The target is a bacterial acyltransferase. Its binding site lies near the N-terminus, where short strands and loops offer exposed backbone for hydrogen bonding, along with hydrophobic and positively charged side chains.

Target sequence: MSTKIRIGKNFKCGTYCSISKKNDISIGDDFFMGRNCHLASNLVVGNNVMLGSYVSFVGGDHRIDNITTTMNKSGRDELKTTVIEDDVWIGHGSIIMHGVKIEKGGVVAAGSIVTKDIPSNAIYGGNPAKLIRYRKNETNNSIL

Starting binder: MKYIEIDFDKVESNAEKVFIKKGKRYAYYIAEENLRVIYNLDSDEIVYISRSEEDIERFISEQ

A model of the two together, with the target as the first chain:
């Protein structure tokens, strides 16, 4: 179990972030995040990823399907690693549930709650986040 | 891929200084390649990373 965070080249962040020592976190090159981001899950982050301010990667949930005890005493589900691939942009104020994979080029609109994987080059938004559209290629966006 | 590792077990013992800001204890630690880290000793979290000494000094001195 690692007590280390690994950071690639050209890392930048705003102030008052929260990067917990209790999680396994690896971040690639050319990463940026704004202020007040909360990294509270196990993360594998690729290259050229951008987060707005106030983005949160949340940890595992308490179990809810045992009504014979209180939820705060039911324990937690297993914490799943969150994967953020290259060239992902996560908008200001978004929340990413643990275990989500955001594939290369994915975009999360500001203020979104992401509960499911986001496919390559997709733009998702809302609570829960849903597909808005796919990113377009500048040279050929009129054909499809 | 080359990473800079920040070893949480070494942050306090290898700190350049420890300071108090708004009632909380922080360590200022310099990792490889002048990566300057501000670590909250009370919550066990990194709260700021910068290569700019000026930005770090501003964080330390700000009320």
């Amino acid at each position: 179990m690692s007590t280390k965070i690994r950071i690639g080249k050209n890392f930048k962040c705003g102030t008052y972030c929260s990067i917990s020592k209790k999680n396994d976190i690896s971040i690639g090159d050319d990463f940026f995040m704004g202020r007040n981001c909360h990294l509270a899950s196990n993360l594998v982050v690729g290259n050229n990823v951008m987060l707005g301010s106030y983005v949160s990667f949340v940890g595992g949930d308490h179990r809810i399907d045992n009504i014979t005890t209180t939820m705060n005493k039911s324990g937690r589900d297993e914490l799943k690693t969150t994967v953020i691939e290259d060239d992902v942009w996560i908008g200001h104020g978004s929340i990413i549930m643990h275990g989500v994979k955001i594939e290369k080029g994915g975009v999360v609109a500001a203020g979104s709650i992401v509960t499911k994987d986001i496919p390559s080059n997709a733009i998702y938004g809302g609570n829960p986040a849903k597909l808005i559209r796919y990113r377009k290629n500048e040279t050929n966006n009129s054909i499809l | 891929m080359k990473y800079i590792e920040i070893d949480f077990d070494k942050v306090e013992s290898n700190a350049e200084k420890v300071f108090i800001k708004k009632g909380k204890r922080y360590a200022y630690y310099i990792a490889e390649e002048n990566l300057r880290v501000i670590y909250n000793l009370d919550s066990d979290e990194i709260v700021y990373i910068s290569r700019s000494e000026e930005d770090i000094e501003r964080f330390i001195s700000e009320q």

Every structure described here, and every gain, loss or lack of change, was estimated by computation rather than measured.

The starting binder held the site mainly through its first and fifth strands. In the first, I4 and I6 made backbone hydrogen bonds with target I7 and I5, while E5 formed a salt bridge with target K4. Just beyond, binder F8 lay against target T3, K4, I5 and K21. In the fifth strand, D44 paired its backbone with target K21, I46 with target I19, and V47 with target Y16 and C17. The aromatic rings of binder Y48 and F59 covered the target loop from C13 to Y16. Each round made changes to the current lead, the best binder up to that point.

Round 1 combined K2Y, F8Y and Y48S, and was predicted to be very damaging. No reliable bound structure emerged, leaving only the old contacts as a guide. Binder K2 had been marginal, and F8Y added just a hydroxyl, but Y48S removed the ring resting on target C13, G14 and T15. That loss was a plausible cause, though it was not isolated. The starting design remained the current lead.

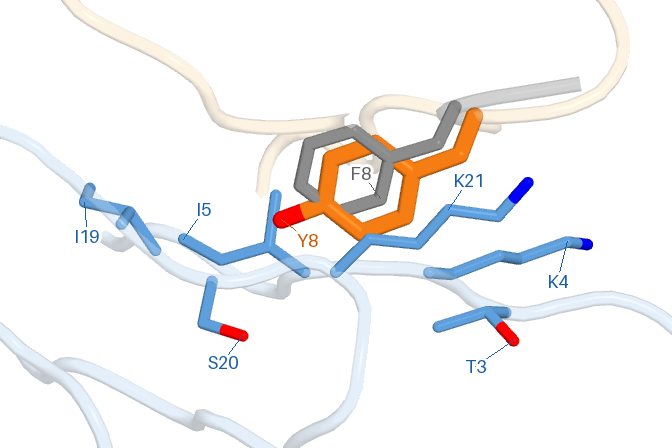
F8Y beside target T3, K4, I5 and K21, with the old side chain gray, the new one orange and target residues blue. Only one of the repeated predictions is pictured each time, with dashes for its possible hydrogen bonds; the text follows the consensus of the predictions, so the two can differ.

In round 2, V11I alone was expected to enhance affinity. Neither valine nor isoleucine at this position in the binder's first helix kept any regular contact with the target, but nearby F8 gained packing against target S20. The extra methyl group may have acted indirectly, by adjusting how the helix presented that ring. This variant became the current lead.

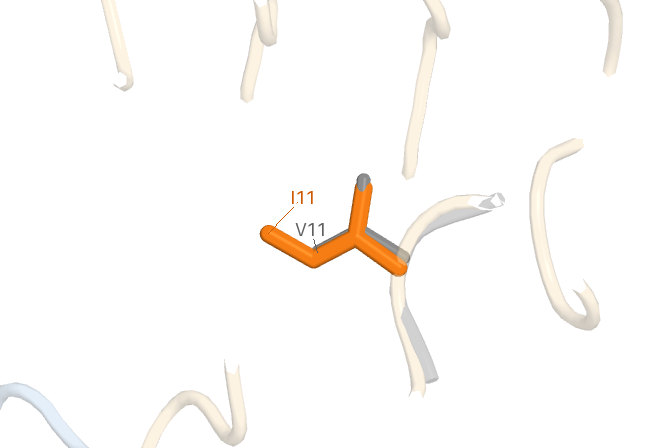
V11I in the binder, with no target residue near enough to be drawn.

With E5L, Y39D and Y48T in round 3, the modelled interaction got much weaker. In the current lead, E5 formed salt bridges with target K4 and R6, whereas leucine merely rested against K4. Threonine at 48 gave up the tyrosine's packing and only grazed target C17. The binder shifted, and new salt bridges from its D39 to target K21 and its D7 to target K4 evidently did not make up the difference.

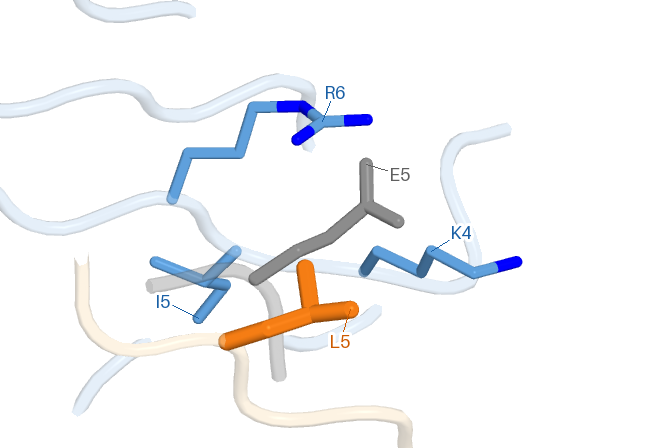
E5L with target K4, I5 and R6.

Round 4 tested D44E, which was expected to reduce affinity sharply. The longer acid kept the backbone bond and packing with target K21 and added a salt bridge to it. Elsewhere, however, binder E45 lost its hydrogen bond to target S18 and its packing on I19, and binder E5 no longer lay against target R6. In this setting, those losses may have outweighed the added charge pair.

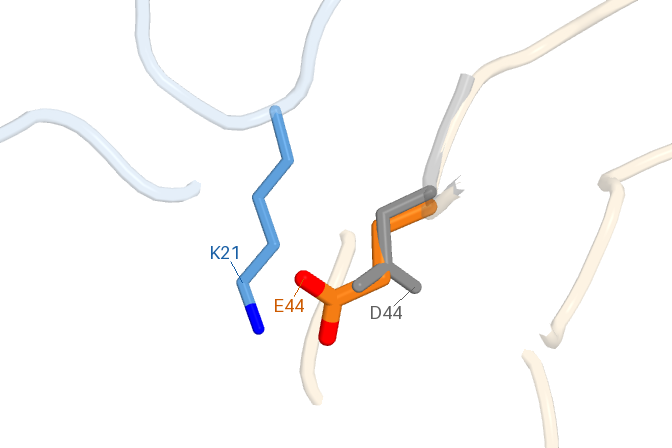
D44E next to target K21.

I6F, R51Q and F59L came together in round 5 and were predicted to be severely damaging. The binder could not be placed with confidence. Its I6 had both paired with and packed against target I5, where a bulky ring might not fit, and its F59 had covered target T15 and Y16. Binder R51 had only brushed target N10 and F11, making it a less likely suspect.

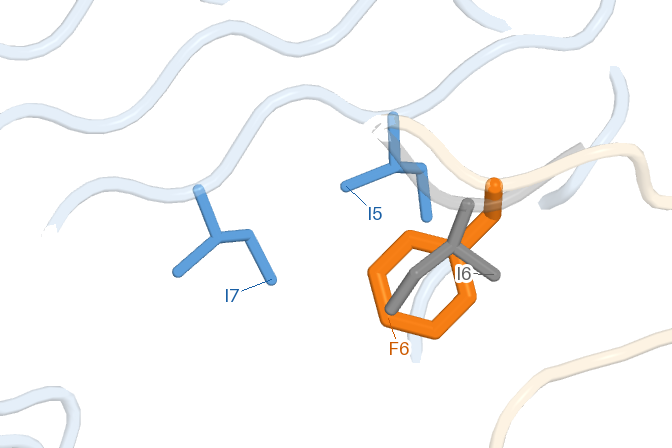
I6F with target I5 and I7.

Round 6 brought Y48L, R51A and F59L, and the modelled interaction got weaker. Leucine at 48 still reached target C13 and T15 but not G14, while leucine at 59 kept target Y16 but not T15. Alanine at 51 made no lasting contact. Although binder I49 gained packing on target I7, the leucines seemed to cover this loop less well than broad, flat rings.

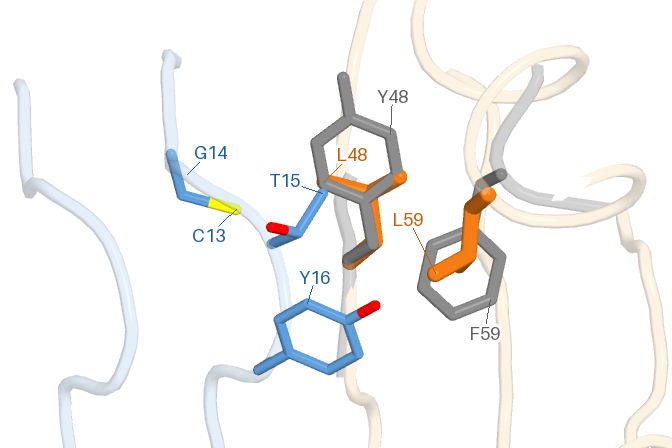
Y48L and F59L against target C13, G14, T15 and Y16.

The single change in round 7, I4W, was predicted to be highly damaging. Binder I4 had made a backbone hydrogen bond with target I7, and with tryptophan no dependable complex was obtained. Isoleucine branches close to the backbone and favors an extended strand, so the much larger indole may have unsettled the pairing or simply lacked room.

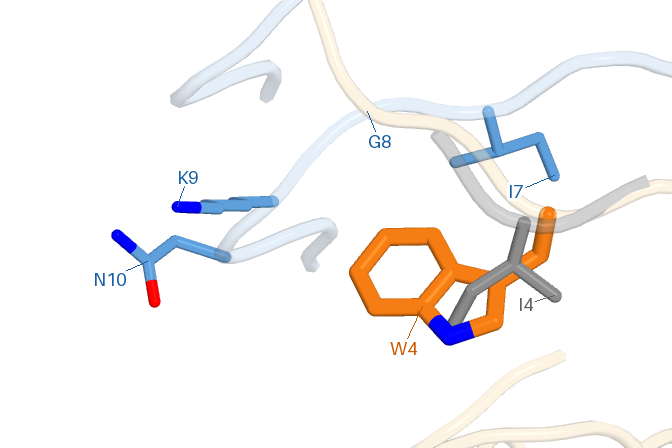
I4W near target I7, G8, K9 and N10.

Round 8 paired Y3D with D44N and was expected to reduce affinity greatly. Binder Y3 had lain against target R6 and I7, and binder D44 against target K21. The changes removed a broad packing surface from one position and a negative charge near a lysine from the other. Either could have mattered, but the new arrangement was too uncertain to tell.

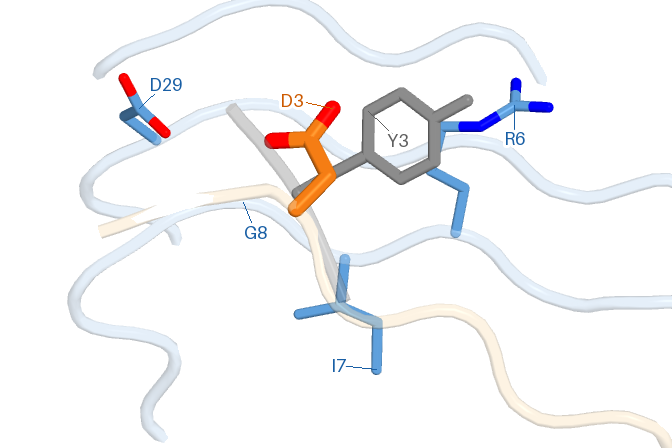
Y3D with target R6, I7, G8 and D29.

The modelled interaction got far weaker with F8L, Y26L and E45D in round 9. Leucine at 8 lost the ring's contacts with target K4 and S20, and leucine at 26 lost a faint contact with target Y16. Aspartate at 45 still touched target S18 but no longer hydrogen bonded to it or reached I19. Binder V47 also lost its backbone bonds to target Y16 and C17, suggesting that the fifth strand had loosened.

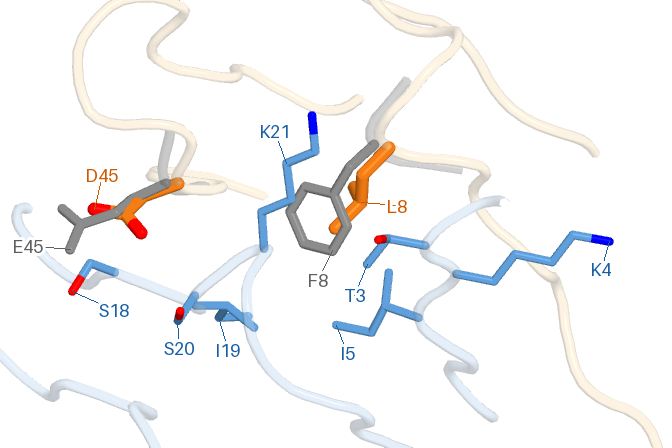
F8L and E45D with target T3 to I5 and S18 to K21.

In round 10, Y39W and Y48G were predicted to be very damaging, and no trustworthy binding geometry was found. Binder Y39 had only skimmed target K21, whereas Y48 had covered target C13 through T15. Glycine removes the side chain altogether and tends to destabilize strands, so it was the likelier cause, although the tryptophan could not be cleared.

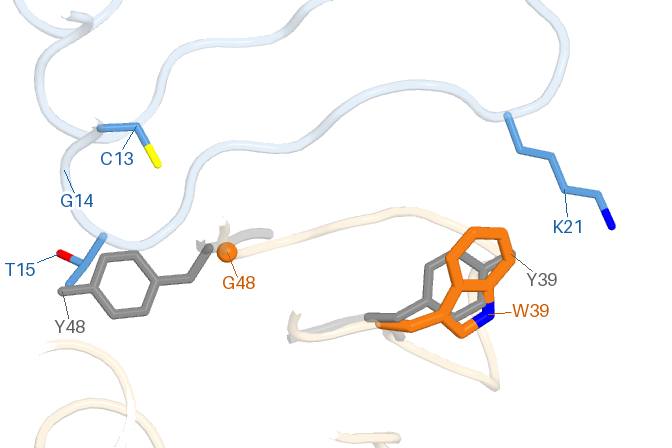
Y48G and Y39W with target C13, G14, T15 and K21.

Round 11 introduced F8W, D44E and F59Q, which were expected to reduce affinity substantially. Tryptophan at 8 extended its packing to target I19 but lost the backbone bond to target T3. Binder E44 formed a salt bridge with target K21, while glutamine at 59 left target Y16 and scarcely met T15. The hydrogen bonds from binder E45 to target S18 and from binder V47 to target Y16 also disappeared. Wider packing at one spot apparently could not offset these losses.

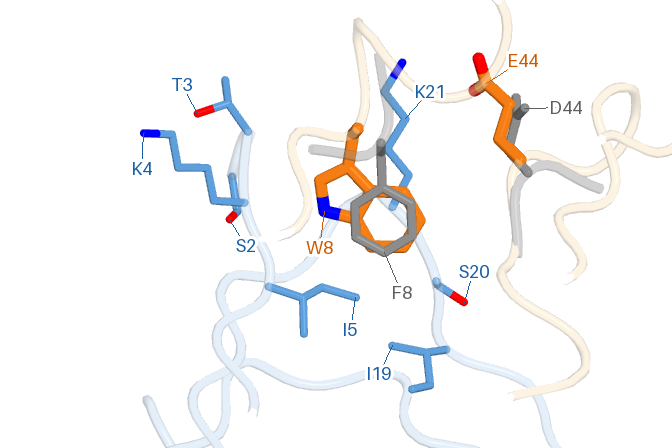
F8W and D44E with target S2 to I5 and I19 to K21.

D9P and E45D, in round 12, were predicted to be tolerated, with no clear gain or loss. Proline, near the start of the binder's first helix, exchanged a slight contact with target K21 for packing on target T3. Aspartate at 45 lost target I19 but this time kept the hydrogen bond to S18. Binder F8 lost its contact with target S20, and binder D44 its backbone bond to target K21. The V11I variant stayed the current lead.

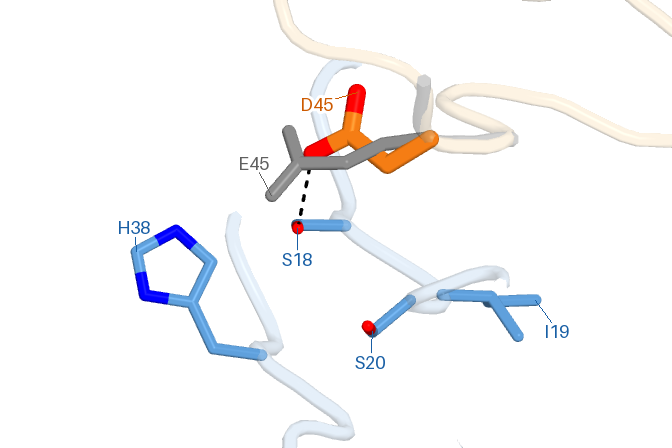
E45D with target S18, I19, S20 and H38.

Round 13 tried M1E with F8T, and the modelled interaction got much weaker. No convincing complex was produced. Binder M1 had held no regular contact, while F8 had nestled among target T3, K4, I5, S20 and K21. A small, polar threonine probably could not fill that space.

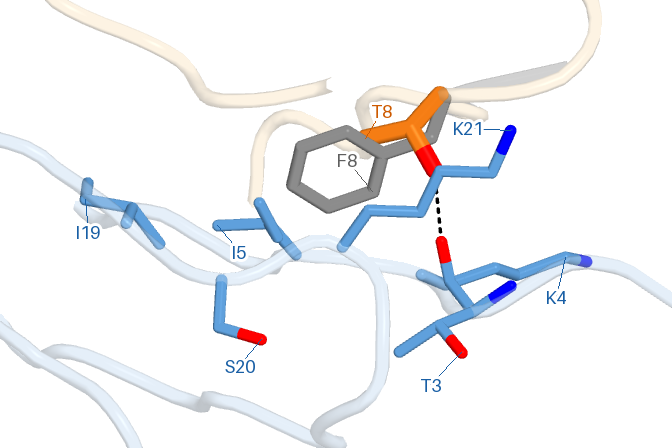
F8T among target T3 to I5 and I19 to K21.

In round 14, I46V by itself was predicted to be severely damaging. Binder I46 had paired its backbone with target I19 and packed against the same residue, and with valine the binder's placement became uncertain. Valine suits a strand just as well but is one carbon smaller, so the result pointed to a need for close hydrophobic fit here.

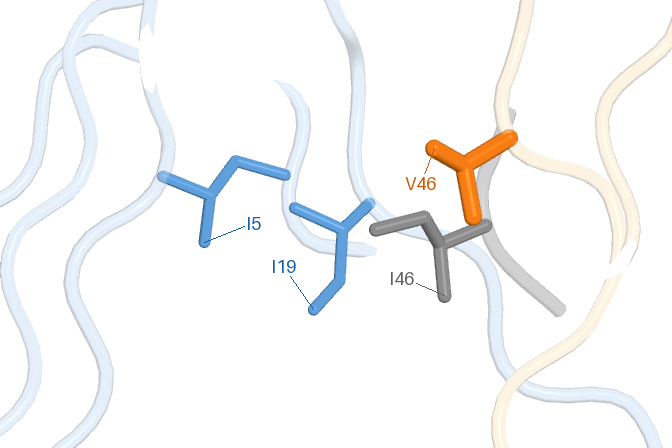
I46V with target I5 and I19.

Round 15 combined F8L, Y39K and D44E, and was expected to reduce affinity markedly. All three binder positions had been in reach of target K21. Leucine offered less packing surface than the ring, and a lysine at 39 might have repelled the target's lysine, but there was no reliable structure in which to check either idea.

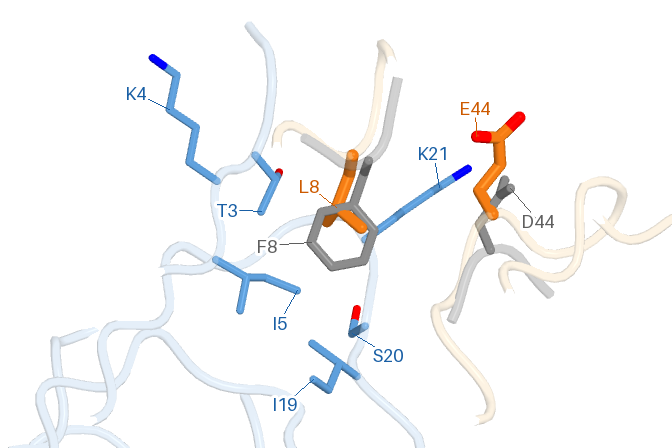
F8L and D44E beside target T3, K4, I5 and K21.

With F8Y, D44E and E57M in round 16, the modelled interaction got stronger. Tyrosine at 8 kept the backbone bond to target T3 and the packing on T3, K4, I5 and K21, though not S20. Binder E44 added a salt bridge to target K21, and binder E45 lost packing on target S18 but kept its hydrogen bond. Position 57, in the second helix, had no regular target contact before or after.

The contacts did not fully explain the gain, since D44E alone had made the same salt bridge and been predicted to be very damaging. The effect of a change can depend on what accompanies it. All three were carried forward with V11I in the current lead.

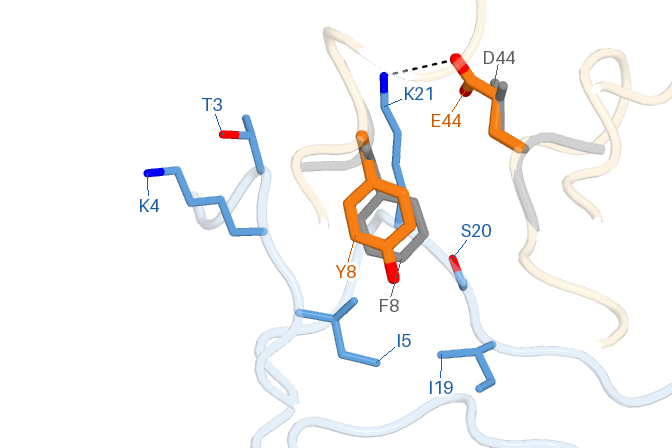
F8Y and D44E with target T3 to I5 and I19 to K21.

Round 17 made the changes E5D and Y48L, which were predicted to be highly damaging. The shorter acid at 5 kept the salt bridges with target K4 and R6, but leucine at 48 held only target T15. Binder E45 and V47 lost their hydrogen bonds to target S18 and Y16, and binder I46 lost its packing on target I19. A new hydrogen bond from binder E62 to target Y16 seemed poor compensation for this erosion along the fifth strand.

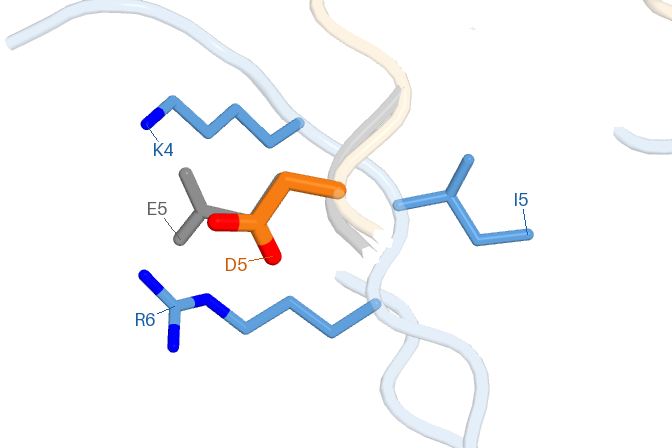
E5D with target K4, I5 and R6.

In round 18, N34G and E45S were predicted to be advantageous. Serine at 45 kept the hydrogen bond to target S18 and packed against it, giving up the glutamate's contacts with target I19 and S20. A short hydroxyl side chain may suit this small polar partner, although a contribution from position 34, which had no lasting target contact in either form, could not be excluded. Binder E44 lost its salt bridge to target K21, suggesting that this pair was dispensable. Both changes joined the current lead.

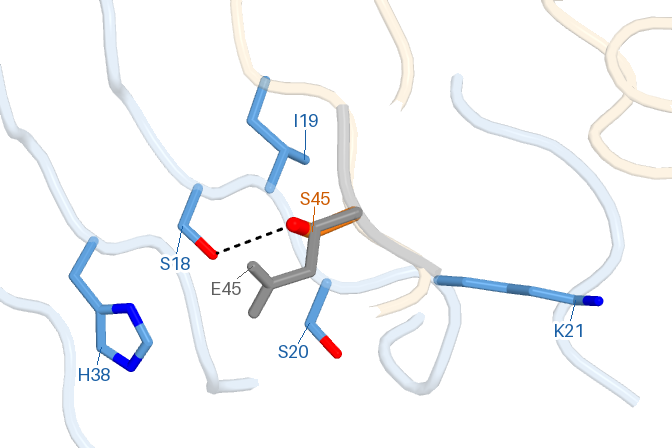
E45S with target S18, I19, S20, K21 and H38.

Round 19 tested E53K, which was expected to leave affinity about unchanged. Neither residue at this position in the binder's second helix engaged the target consistently, which probably explained why even a charge reversal was tolerated. The change was not kept.

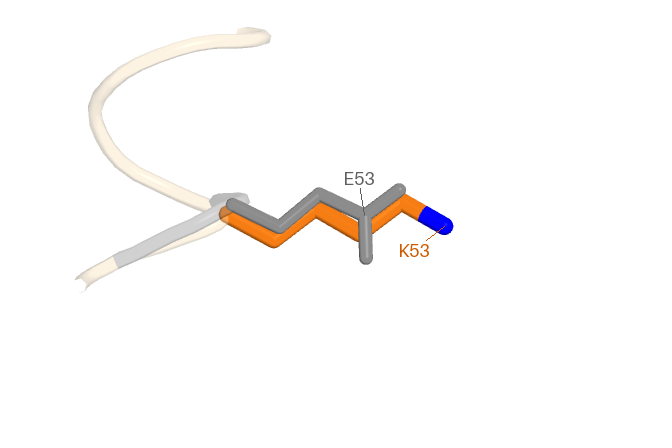
E53K in the binder, with no target residue close enough to be shown.

The best design overall came from round 18 and carried F8Y, V11I, N34G, D44E, E45S and E57M. Its modelled interaction was far stronger than that of the starting binder, and its interface was predicted with confidence.

Final binder: MKYIEIDYDKIESNAEKVFIKKGKRYAYYIAEEGLRVIYNLDSESIVYISRSEEDIMRFISEQ

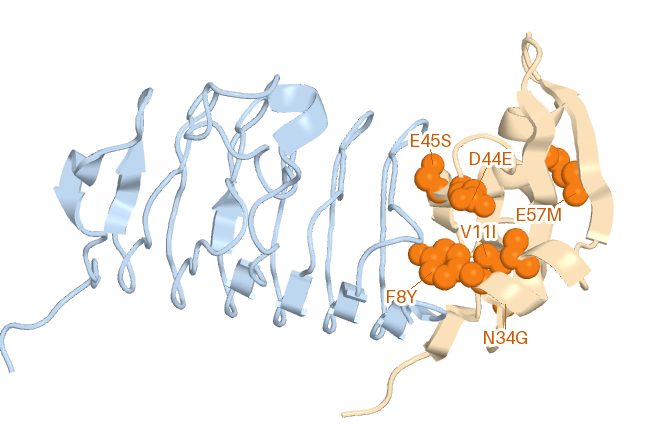
The whole final complex, with the target pale blue, the binder pale orange and side chains that differ from the start as orange spheres.

Against this target, the predictions favored a binder that paired its backbone with both sides of the site: positions 4, 6 and 8 with target I7, I5 and T3, and positions 44, 46 and 47 with the target stretch from Y16 to K21. Branched hydrophobic side chains suited binder positions 4, 6, 46 and 47, with I49 packing on target F11. The clearest things to avoid were tryptophan at 4 and even a slight trim at 46, each predicted to be very damaging alone.

The favored designs also had phenylalanine or tyrosine at binder position 8, tyrosine at 3 against target R6 and I7, and aromatic rings at 48 and 59 over target C13 to Y16. Every round that put a smaller residue at one of these positions, or tryptophan at 8, was expected to reduce affinity, though always alongside other changes.

Among polar contacts, the predictions favored an acid at binder position 5 facing target K4 and R6, and a side chain at 45, such as serine, able to hydrogen bond with target S18. Position 44 stayed acidic, with glutamate accepted only in combination. Extra salt bridges and bulkier rings were poor trades whenever the backbone pairing, the bond to target S18 or the aromatic cover of the loop gave way.